# Substitutions in a minibinder against a DUF3052 domain-containing protein

The target was a DUF3052 domain-containing protein. Its site was a strongly acidic surface, formed mainly by loops and a helix, that also presented tyrosine and arginine side chains.

Target sequence: MSATADHAEERTNPAARLGFEPGQVVQEIGYDDDVEQELREDIEAVIGQELVDEDYDDVADVVVLWFRDEDGDLTDALVDAIGLIEEGGQIWLMTPKTGRDGYIEPSDINEAAQTAGLSQTRSINAGKDWVGSRLVSPKAGKPKR

Starting binder, 89 residues: QVPYEKMSKKERRKLIRKLFEKAKRILGREKFRKVWDEAKEADEEDPEFEAEYINDNIEIFNNKNKEAEEYYEMFIEAIRERRAARRRQ

The predicted pose of the binder on its target:
Amino acid sequence: MSATADHAEERTNPAARLGFEPGQVVQEIGYDDDVEQELREDIEAVIGQELVDEDYDDVADVVVLWFRDEDGDLTDALVDAIGLIEEGGQIWLMTPKTGRDGYIEPSDINEAAQTAGLSQTRSINAGKDWVGSRLVSPKAGKPKR
Amino acid sequence: QVPYEKMSKKERRKLIRKLFEKAKRILGREKFRKVWDEAKEADEEDPEFEAEYINDNIEIFNNKNKEAEEYYEMFIEAIRERRAARRRQ
């Protein structure tokens, strides 16, 4: 990427403001026809590679989890996501906005995160239909071994 | 091959991801978004239009490759089922 136009794009790229960085491995869980394609593409532009899918069998720096109420138990999904990230990594939980199918109450998100051992540090507008919640923990991630 | 209606939700999502990501590689990101956004808008006016519109604009479904042809009907049925589910109360 050139130092002029492409770096200007990085400064204005919403994914860069969310803390995604070049070279990161970002694993995506819950892809369907409803995901926010523009955000996915913004993330890929920042990290310099495609998002890896559910079959990726190594640790990731970040998990992006698209989760709707009908997808099952949110706590279980978050516990599974913790097993996919490196220690000190983060989870971006994407859930539908109020009024959309699959909406999840913020109190239920907070409860599931705390039960899974995670803290929400940010909540952002992740597109027309989605809210993003950044979840972290000092002990989150694959156990060392 | 497994019929779409007998696939699990996870299997259906993997198929959708495979088809969408392939379409983006063939059409490019910008054109794919335009095609998909237009197909989603057409769903509100004609429930069957989305599948036909996507097929006409995604060359991978018109390829004589049998693998692509086998997934075309599955993709179309997935879209129709999603539109029907949205209409039910």
């Amino acid at each position: 990427m050139s130092a002029t136009a492409d770096h200007a794009e990085e400064r204005t790229n919403p994914a860069a403001r969310l803390g995604f960085e070049p070279g990161q491995v970002v694993q995506e869980i819950g892809y369907d026809d409803d995901v926010e394609q523009e955000l996915r593409e913004d993330i890929e532009a920042v990290i310099g590679q495609e998002l890896v899918d559910e079959d990726y069998d190594d640790v990731a720096d970040v998990v992006v989890l698209w989760f709707r109420d009908e997808d099952g138990d949110l706590t279980d999904a978050l516990v599974d996501a913790i097993g996919l990230i490196e220690e000190g990594g983060q989870i971006w939980l994407m859930t539908p906005k109020t009024g959309r199918d699959g909406y999840i109450e913020p109190s239920d998100i907070n409860e599931a995160a705390q039960t899974a051992g995670l803290s929400q540090t940010r909540s952002i507008n992740a597109g027309k239909d989605w809210v993003g919640s950044r979840l972290v923990s000092p002990k989150a991630g694959k156990p060392k071994r | 091959q497994v019929p779409y209606e007998k696939m699990s939700k996870k299997e259906r999502r993997k198929l959708i991801r495979k088809l969408f990501e392939k379409a983006k590689r063939i059409l490019g990101r910008e054109k794919f978004r335009k095609v998909w956004d237009e197909a989603k808008e057409a769903d509100e006016e004609d429930p069957e239009f989305e599948a036909e519109y996507i097929n006409d604009n995604i060359e991978i479904f018109n390829n004589k490759n049998k693998e692509a042809e086998e997934y075309y009907e599955m993709f179309i049925e997935a879209i129709r089922e999603r539109r029907a589910a949205r209409r039910r109360q």

The helical binder faced this site chiefly with helices 1 and 2. All structures and changes in binding described here were computed, not measured. Each step made substitutions in the best design so far, called the reference, and was compared with it.

## Step 1: K10G, R17P and E21G

Once K10G, R17P and E21G were introduced into helix 1, the binder was predicted to be far weaker, and it could not be placed with confidence. Binder Arg17 had formed salt bridges with target Glu28 and Asp53, and binder Glu21 with target Arg40, while binder Lys10 had made little contact. Both the lost charges and the poor helix formation of proline and glycine may have contributed.

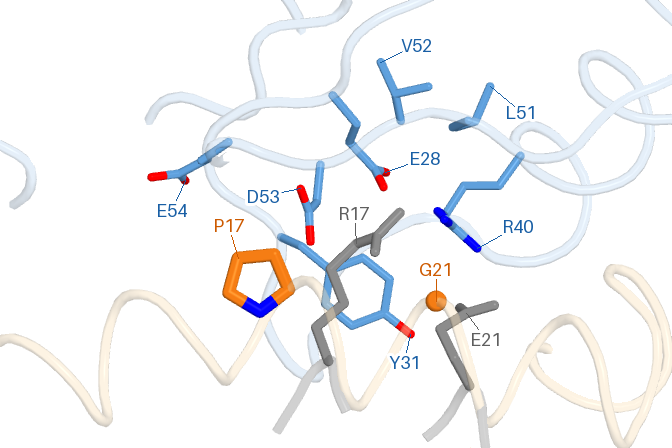
R17P and E21G laid onto the reference pose near target Glu28, Arg40 and Asp53, with old side chains gray, new ones orange and target residues blue. Only one of the repeated predictions is pictured each time, with dashes for its possible hydrogen bonds; some don't hold up in repeat predictions, and the text doesn't count them.

## Step 2: K24R

Upon K24R, the modelled complex formed more readily. In helix 1, the lysine had hydrogen-bonded to target Gln37, whereas arginine made a salt bridge with target Glu44. Its longer reach probably suited this acidic helix, although binder Glu21 lost a hydrogen bond to target Tyr31. This variant became the reference.

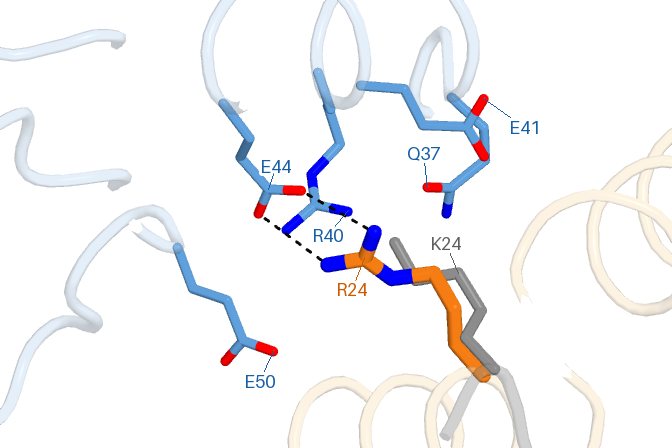
K24R beside target Gln37, Arg40 and Glu44.

## Step 3: I16K, W36R and N57L

Binding was evaluated for I16K, W36R and N57L, which together helped greatly in the prediction. Binder Ile16 had only grazed the target, but Lys16 paired with target Asp32 and Asp33. In helix 2, Arg36 exchanged tryptophan's packing against target Asp33 and Val35 for hydrogen bonds to their backbone. Binder Leu57, in helix 3, made no lasting contact. The new charge pairs offered a plausible explanation, though no substitution was tested alone. All three were carried forward.

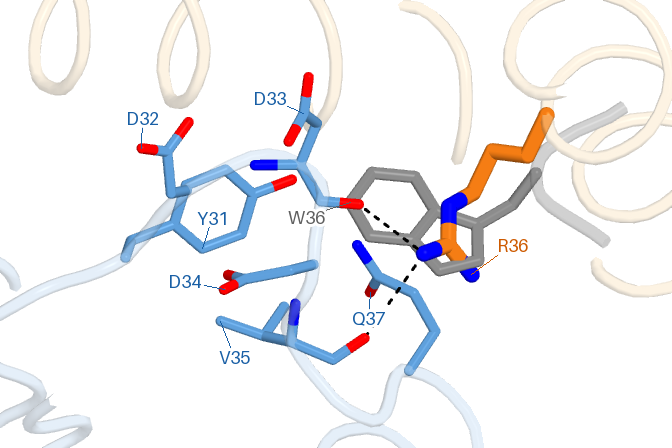
W36R beside target Asp33, Val35 and Gln37.

## Step 4: R13W

With R13W, the predicted verdict was severe impairment. Binder Arg13 had rested against target Tyr31 and bridged to target Asp32 and Asp71. Tryptophan lay against target Ile29 and Gly30 instead, and the pose shifted, suggesting that nonpolar contact could not replace the charged anchor. Arg13 was retained.

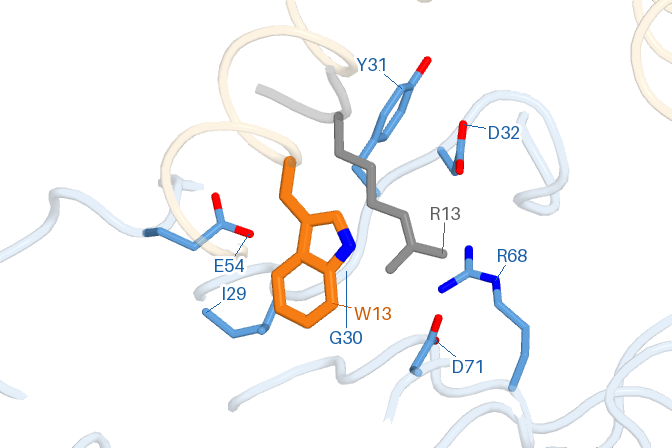
R13W with target Ile29, Gly30, Asp32 and Asp71.

## Step 5: K9H, K14H and E21K

Once K9H, K14H and E21K were introduced, the binder became far weaker in the model, with no reliable pose. Binder Lys9 had been marginal, but Lys14 had paired with target Asp55, which a mostly neutral histidine would do poorly. E21K also put a positive charge where glutamate had paired with target Arg40. These effects could not be separated.

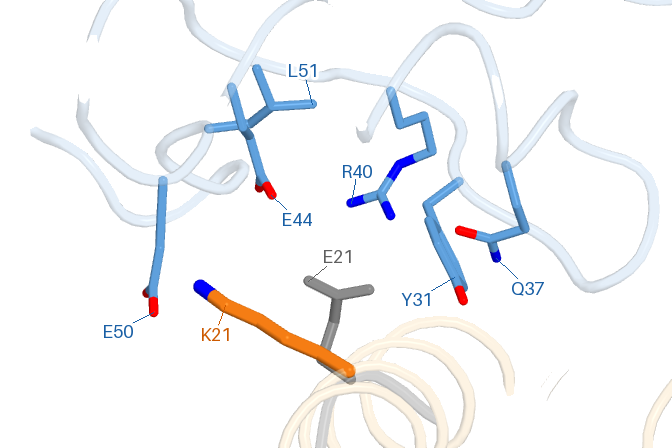
E21K laid onto the reference pose near target Arg40 and Glu44.

## Step 6: K14F, F20I and R29K

Upon K14F, F20I and R29K, the complex was predicted to form much less readily. Binder Phe14 touched target Asp55 without the former salt bridge, and binder Ile20 scarcely reached target Tyr31, where phenylalanine had packed. Binder Lys29 lost arginine's bridges to target Glu38 and Glu41. The damage may have accumulated across both helices.

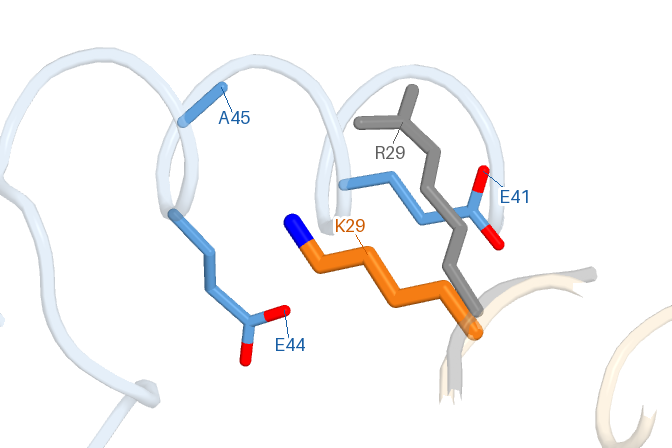
R29K near target Glu41 and Glu44, with the old binder laid onto the new pose.

## Step 7: R36P

Binding was evaluated for R36P, which hurt it badly in the prediction. Arginine's hydrogen bonds to the backbone of target Asp33 and Val35 disappeared, as did its packing against target Gln37. Proline offered no steady contact in return and probably distorted helix 2 as well.

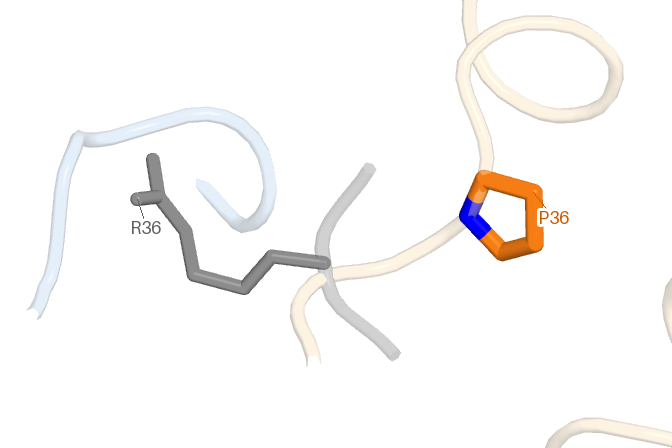
R36P, with the old binder laid onto the new pose.

## Step 8: E21Q

For E21Q, the computed verdict was a large impairment. Glutamine hydrogen-bonded to target Arg40 and Glu44, but the salt bridge to Arg40 was gone. The pose moved, and binder Arg24 lost its pairing with target Glu44. Because glutamine is close to glutamate in size, the negative charge appeared to matter here, despite the acidic surroundings.

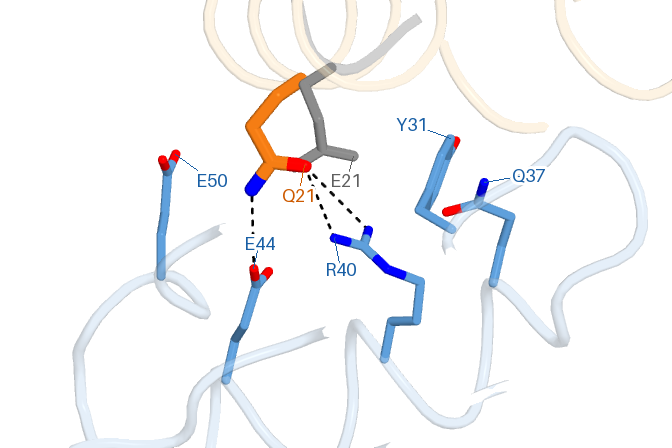
E21Q with target Arg40, Glu44 and Glu50.

## Step 9: R17Y, E21R and R24Y

Once R17Y, E21R and R24Y were introduced, the expected result was a much weaker binder. Binder Tyr17 kept a hydrogen bond to the backbone of target Leu51 but lost the bridge to target Glu28. Binder Arg21 paired with target Glu44 while facing the like charge of target Arg40, and binder Tyr24 traded its salt bridge for packing. The new contacts apparently did not compensate for the disrupted charge pattern.

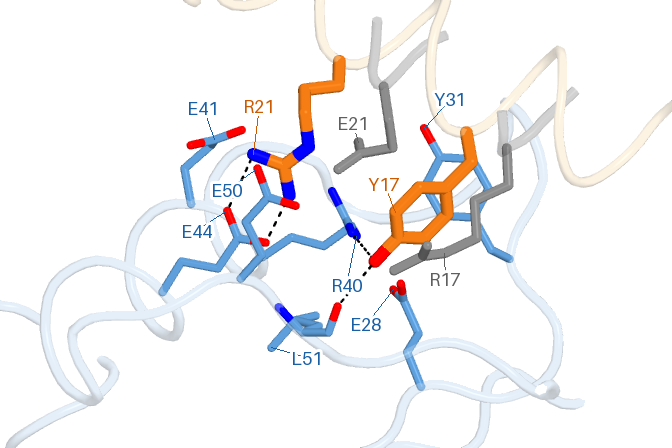
R17Y and E21R with target Glu28, Arg40, Glu44 and Leu51.

## Step 10: R17M

Upon R17M, the modelled complex formed far less readily, and no dependable pose emerged. Methionine is long and compatible with a helix, but it cannot reproduce arginine's salt bridge to target Glu28 or its hydrogen bond to the backbone of target Leu51. This single substitution pointed to a need for the guanidinium group.

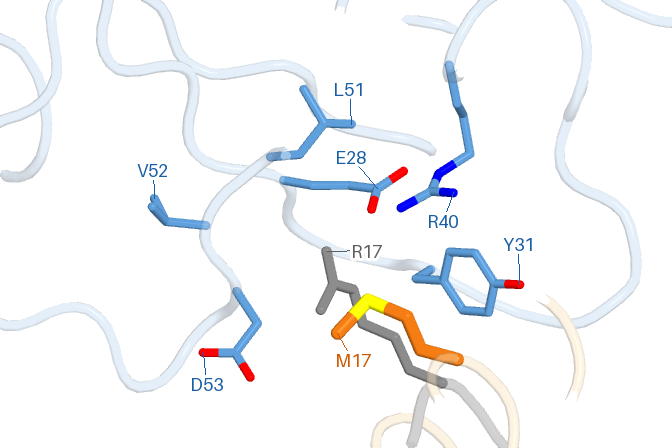
R17M with target Glu28, Tyr31 and Leu51.

## Step 11: R36W, D43K and E67T

Binding was evaluated for R36W, D43K and E67T, which were predicted to help. The restored binder Trp36 lay against target Tyr31, Asp33, Val35 and Gln37. Further along helix 2, D43K turned a like-charge encounter with target Asp33 into a salt bridge, and binder Lys40 gained one with target Asp129. Thr67, in a binder loop, had no stable target contact. Relief of repulsion may have contributed, but its share was not isolated. The set became the reference.

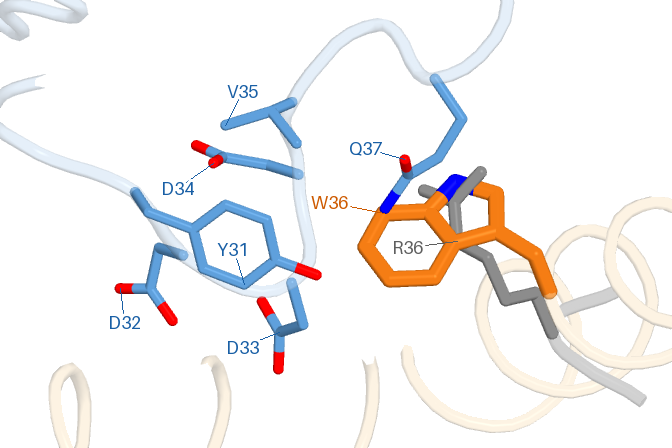
R36W with target Tyr31, Asp33, Val35 and Gln37.

## Step 12: R13Y, F20V and W36H

With R13Y, F20V and W36H, the predicted verdict was severe impairment, and the binder's placement was uncertain. All three original side chains had packed against target Tyr31, and binder Arg13 had also paired with target Asp32 and Asp71. Removing that charge while shrinking both aromatic residues probably undermined the hold on this loop.

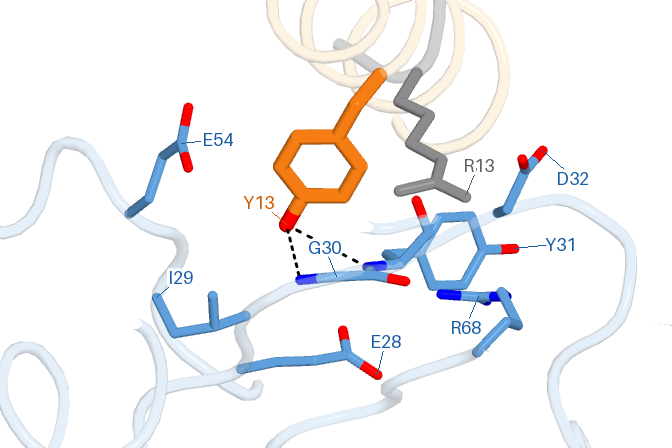
R13Y with target Tyr31, Asp32 and Arg68.

## Step 13: R24Y

Once R24Y was introduced alone, the binder became much weaker in the prediction. Tyrosine packed against target Gln37 and Glu41 and hydrogen-bonded to the latter, but the salt bridge to target Glu44 was lost. Binder Trp36 also lost some packing. A neutral ring seemed a poor exchange for the charge.

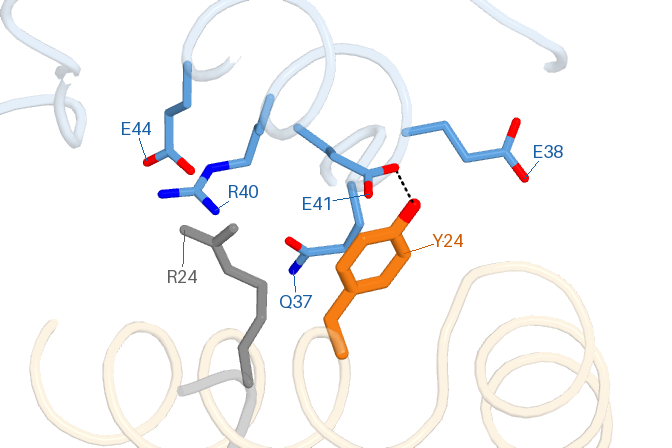
R24Y with target Gln37, Glu41 and Glu44.

## Step 14: R13W, R29A and E50D

Upon R13W, R29A and E50D, the computed complex formed far less readily. The pose changed, and none of the new residues held a steady contact. Binder Arg13's salt bridges were lost, along with those from binder Arg29 to target Glu41 and Asp42. Binder Glu50 had merely sat near target Asp33. Given step 4, R13W might have been enough to explain the decline.

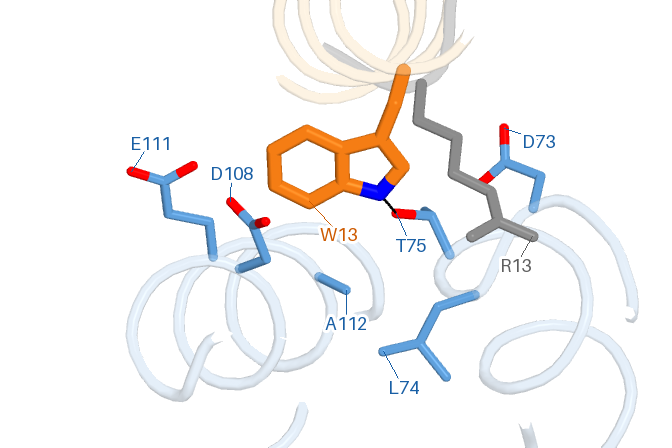
R13W near target Asp73, Leu74 and Glu111, with the old binder laid onto the new pose.

## Step 15: F20M, R24D and R25K

Binding was evaluated for F20M, R24D and R25K, which hurt it in the model. Binder Met20 still packed against target Tyr31, and binder Lys25 preserved the bridge to target Glu50. Binder Asp24 lost the pairing with target Glu44, making this charge reversal the likeliest cause, though an unproven one.

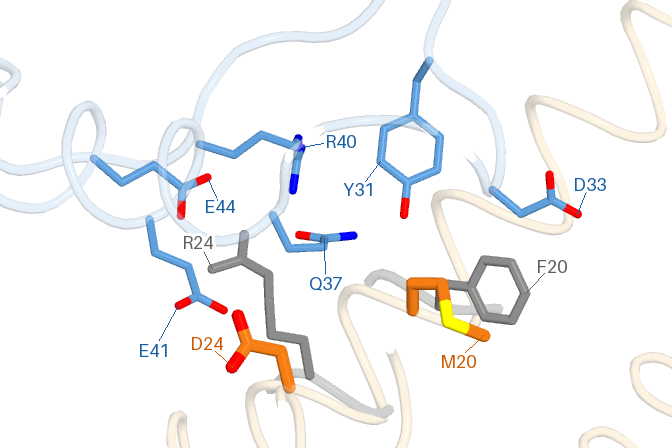
R24D and F20M with target Tyr31, Arg40 and Glu44.

## Step 16: K14A, R24V and E50D

For K14A, R24V and E50D, the modelled verdict was a large impairment, without a trustworthy pose. Alanine and valine removed the helix 1 charges that had paired with target Asp55 and Glu44. Those losses probably mattered more than shortening the acidic side chain in helix 3.

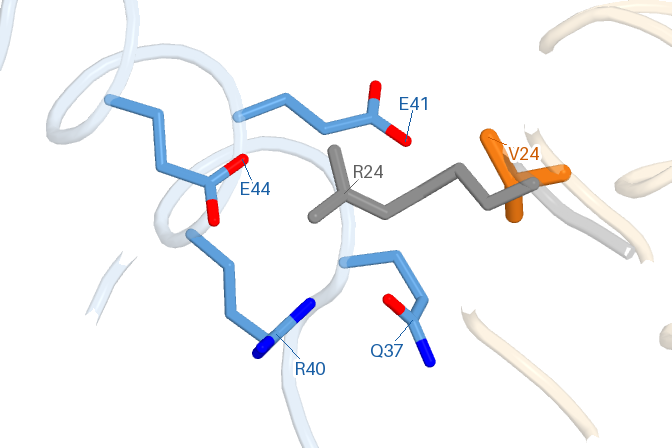
R24V with target Arg40, Glu41 and Glu44.

## Step 17: R29S

Once R29S was introduced, the binder was predicted to be neither appreciably tighter nor weaker. Serine gave up the bridges to target Glu41 and Asp42 but hydrogen-bonded to Glu41, which also gained a salt bridge from binder Arg24. That compensation may have explained the tolerance. The reference kept Arg29.

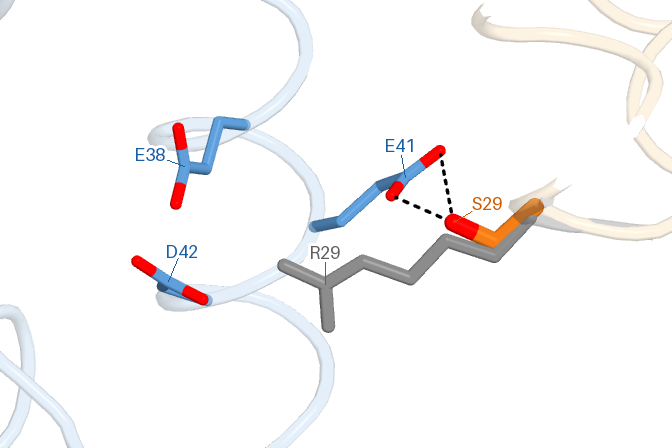
R29S with target Glu38, Glu41 and Asp42.

## Step 18: R24W

Upon R24W, the complex was expected to form much less readily. Tryptophan lay across target Gln37, Glu38 and Glu41 without replacing the bridge to target Glu44, and binder Phe20 lost its packing against target Tyr31. As with tyrosine, aromatic surface seemed unable to stand in for positive charge.

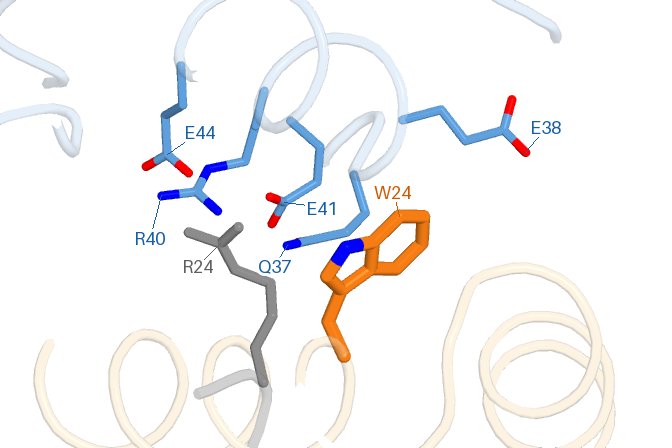
R24W with target Gln37, Glu38, Glu41 and Glu44.

## Step 19: E50P

Binding was evaluated for E50P, which neither clearly helped nor hurt in the prediction. Proline removed a negative charge in helix 3 near target Asp33 and only brushed that residue. Any benefit may have been offset elsewhere, since binder Phe20 lost its packing and binder Arg33 its bridge to target Glu38. The substitution was not kept.

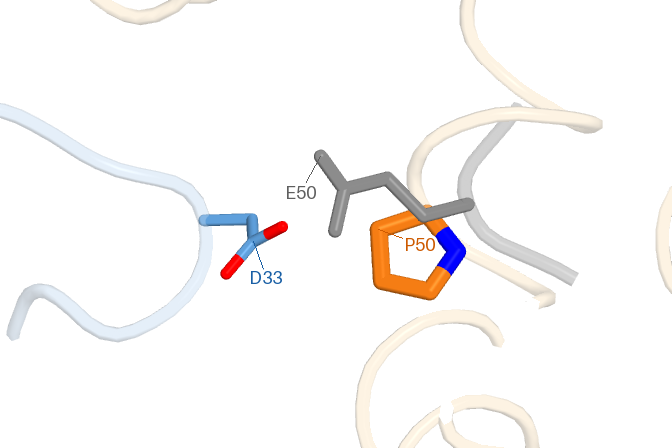
E50P beside target Asp33.

## The final design and what the target wants

The best design came from step 11 and was predicted to bind far better than the start, with a confidently modelled interface. It carried I16K, K24R, D43K, N57L and E67T.

Final sequence: QVPYEKMSKKERRKLKRKLFEKARRILGREKFRKVWDEAKEAKEEDPEFEAEYINDLIEIFNNKNKTAEEYYEMFIEAIRERRAARRRQ

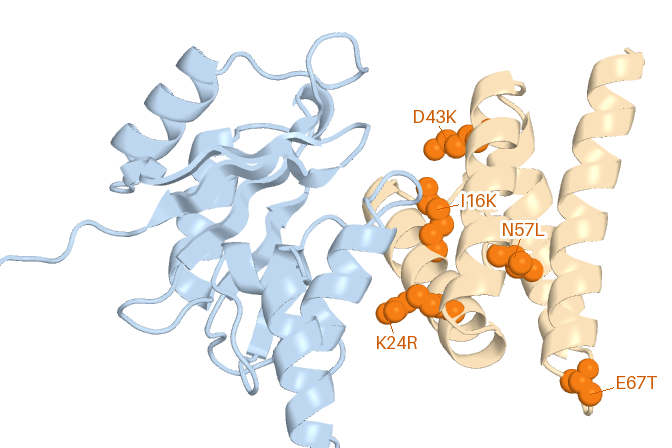
The final complex, with the target pale blue, the binder pale orange and side chains that differ from the start as orange spheres.

The predictions favored positive charges matched to particular target acids. Single substitutions gave the strongest support to binder Arg13 against target Asp32 and Asp71, binder Arg17 against target Glu28 and the Leu51 backbone, and binder Arg24 against target Glu44. Binder Lys14, Lys16 and Lys43 extended this pattern, though they were tested only in combinations. The exception was binder position 21, where glutamate was favored opposite target Arg40.

Binder Phe20 and Trp36 supplied packing around target Tyr31, and arginine at binder position 36 also featured in an improved design. There was more latitude at binder positions 29 and 50, which tolerated serine and proline respectively. The predictions argued against uncharged replacements for binder Arg13, Arg17 or Arg24, neutralizing or reversing binder Glu21, and placing proline within the contacting stretches of helices 1 and 2.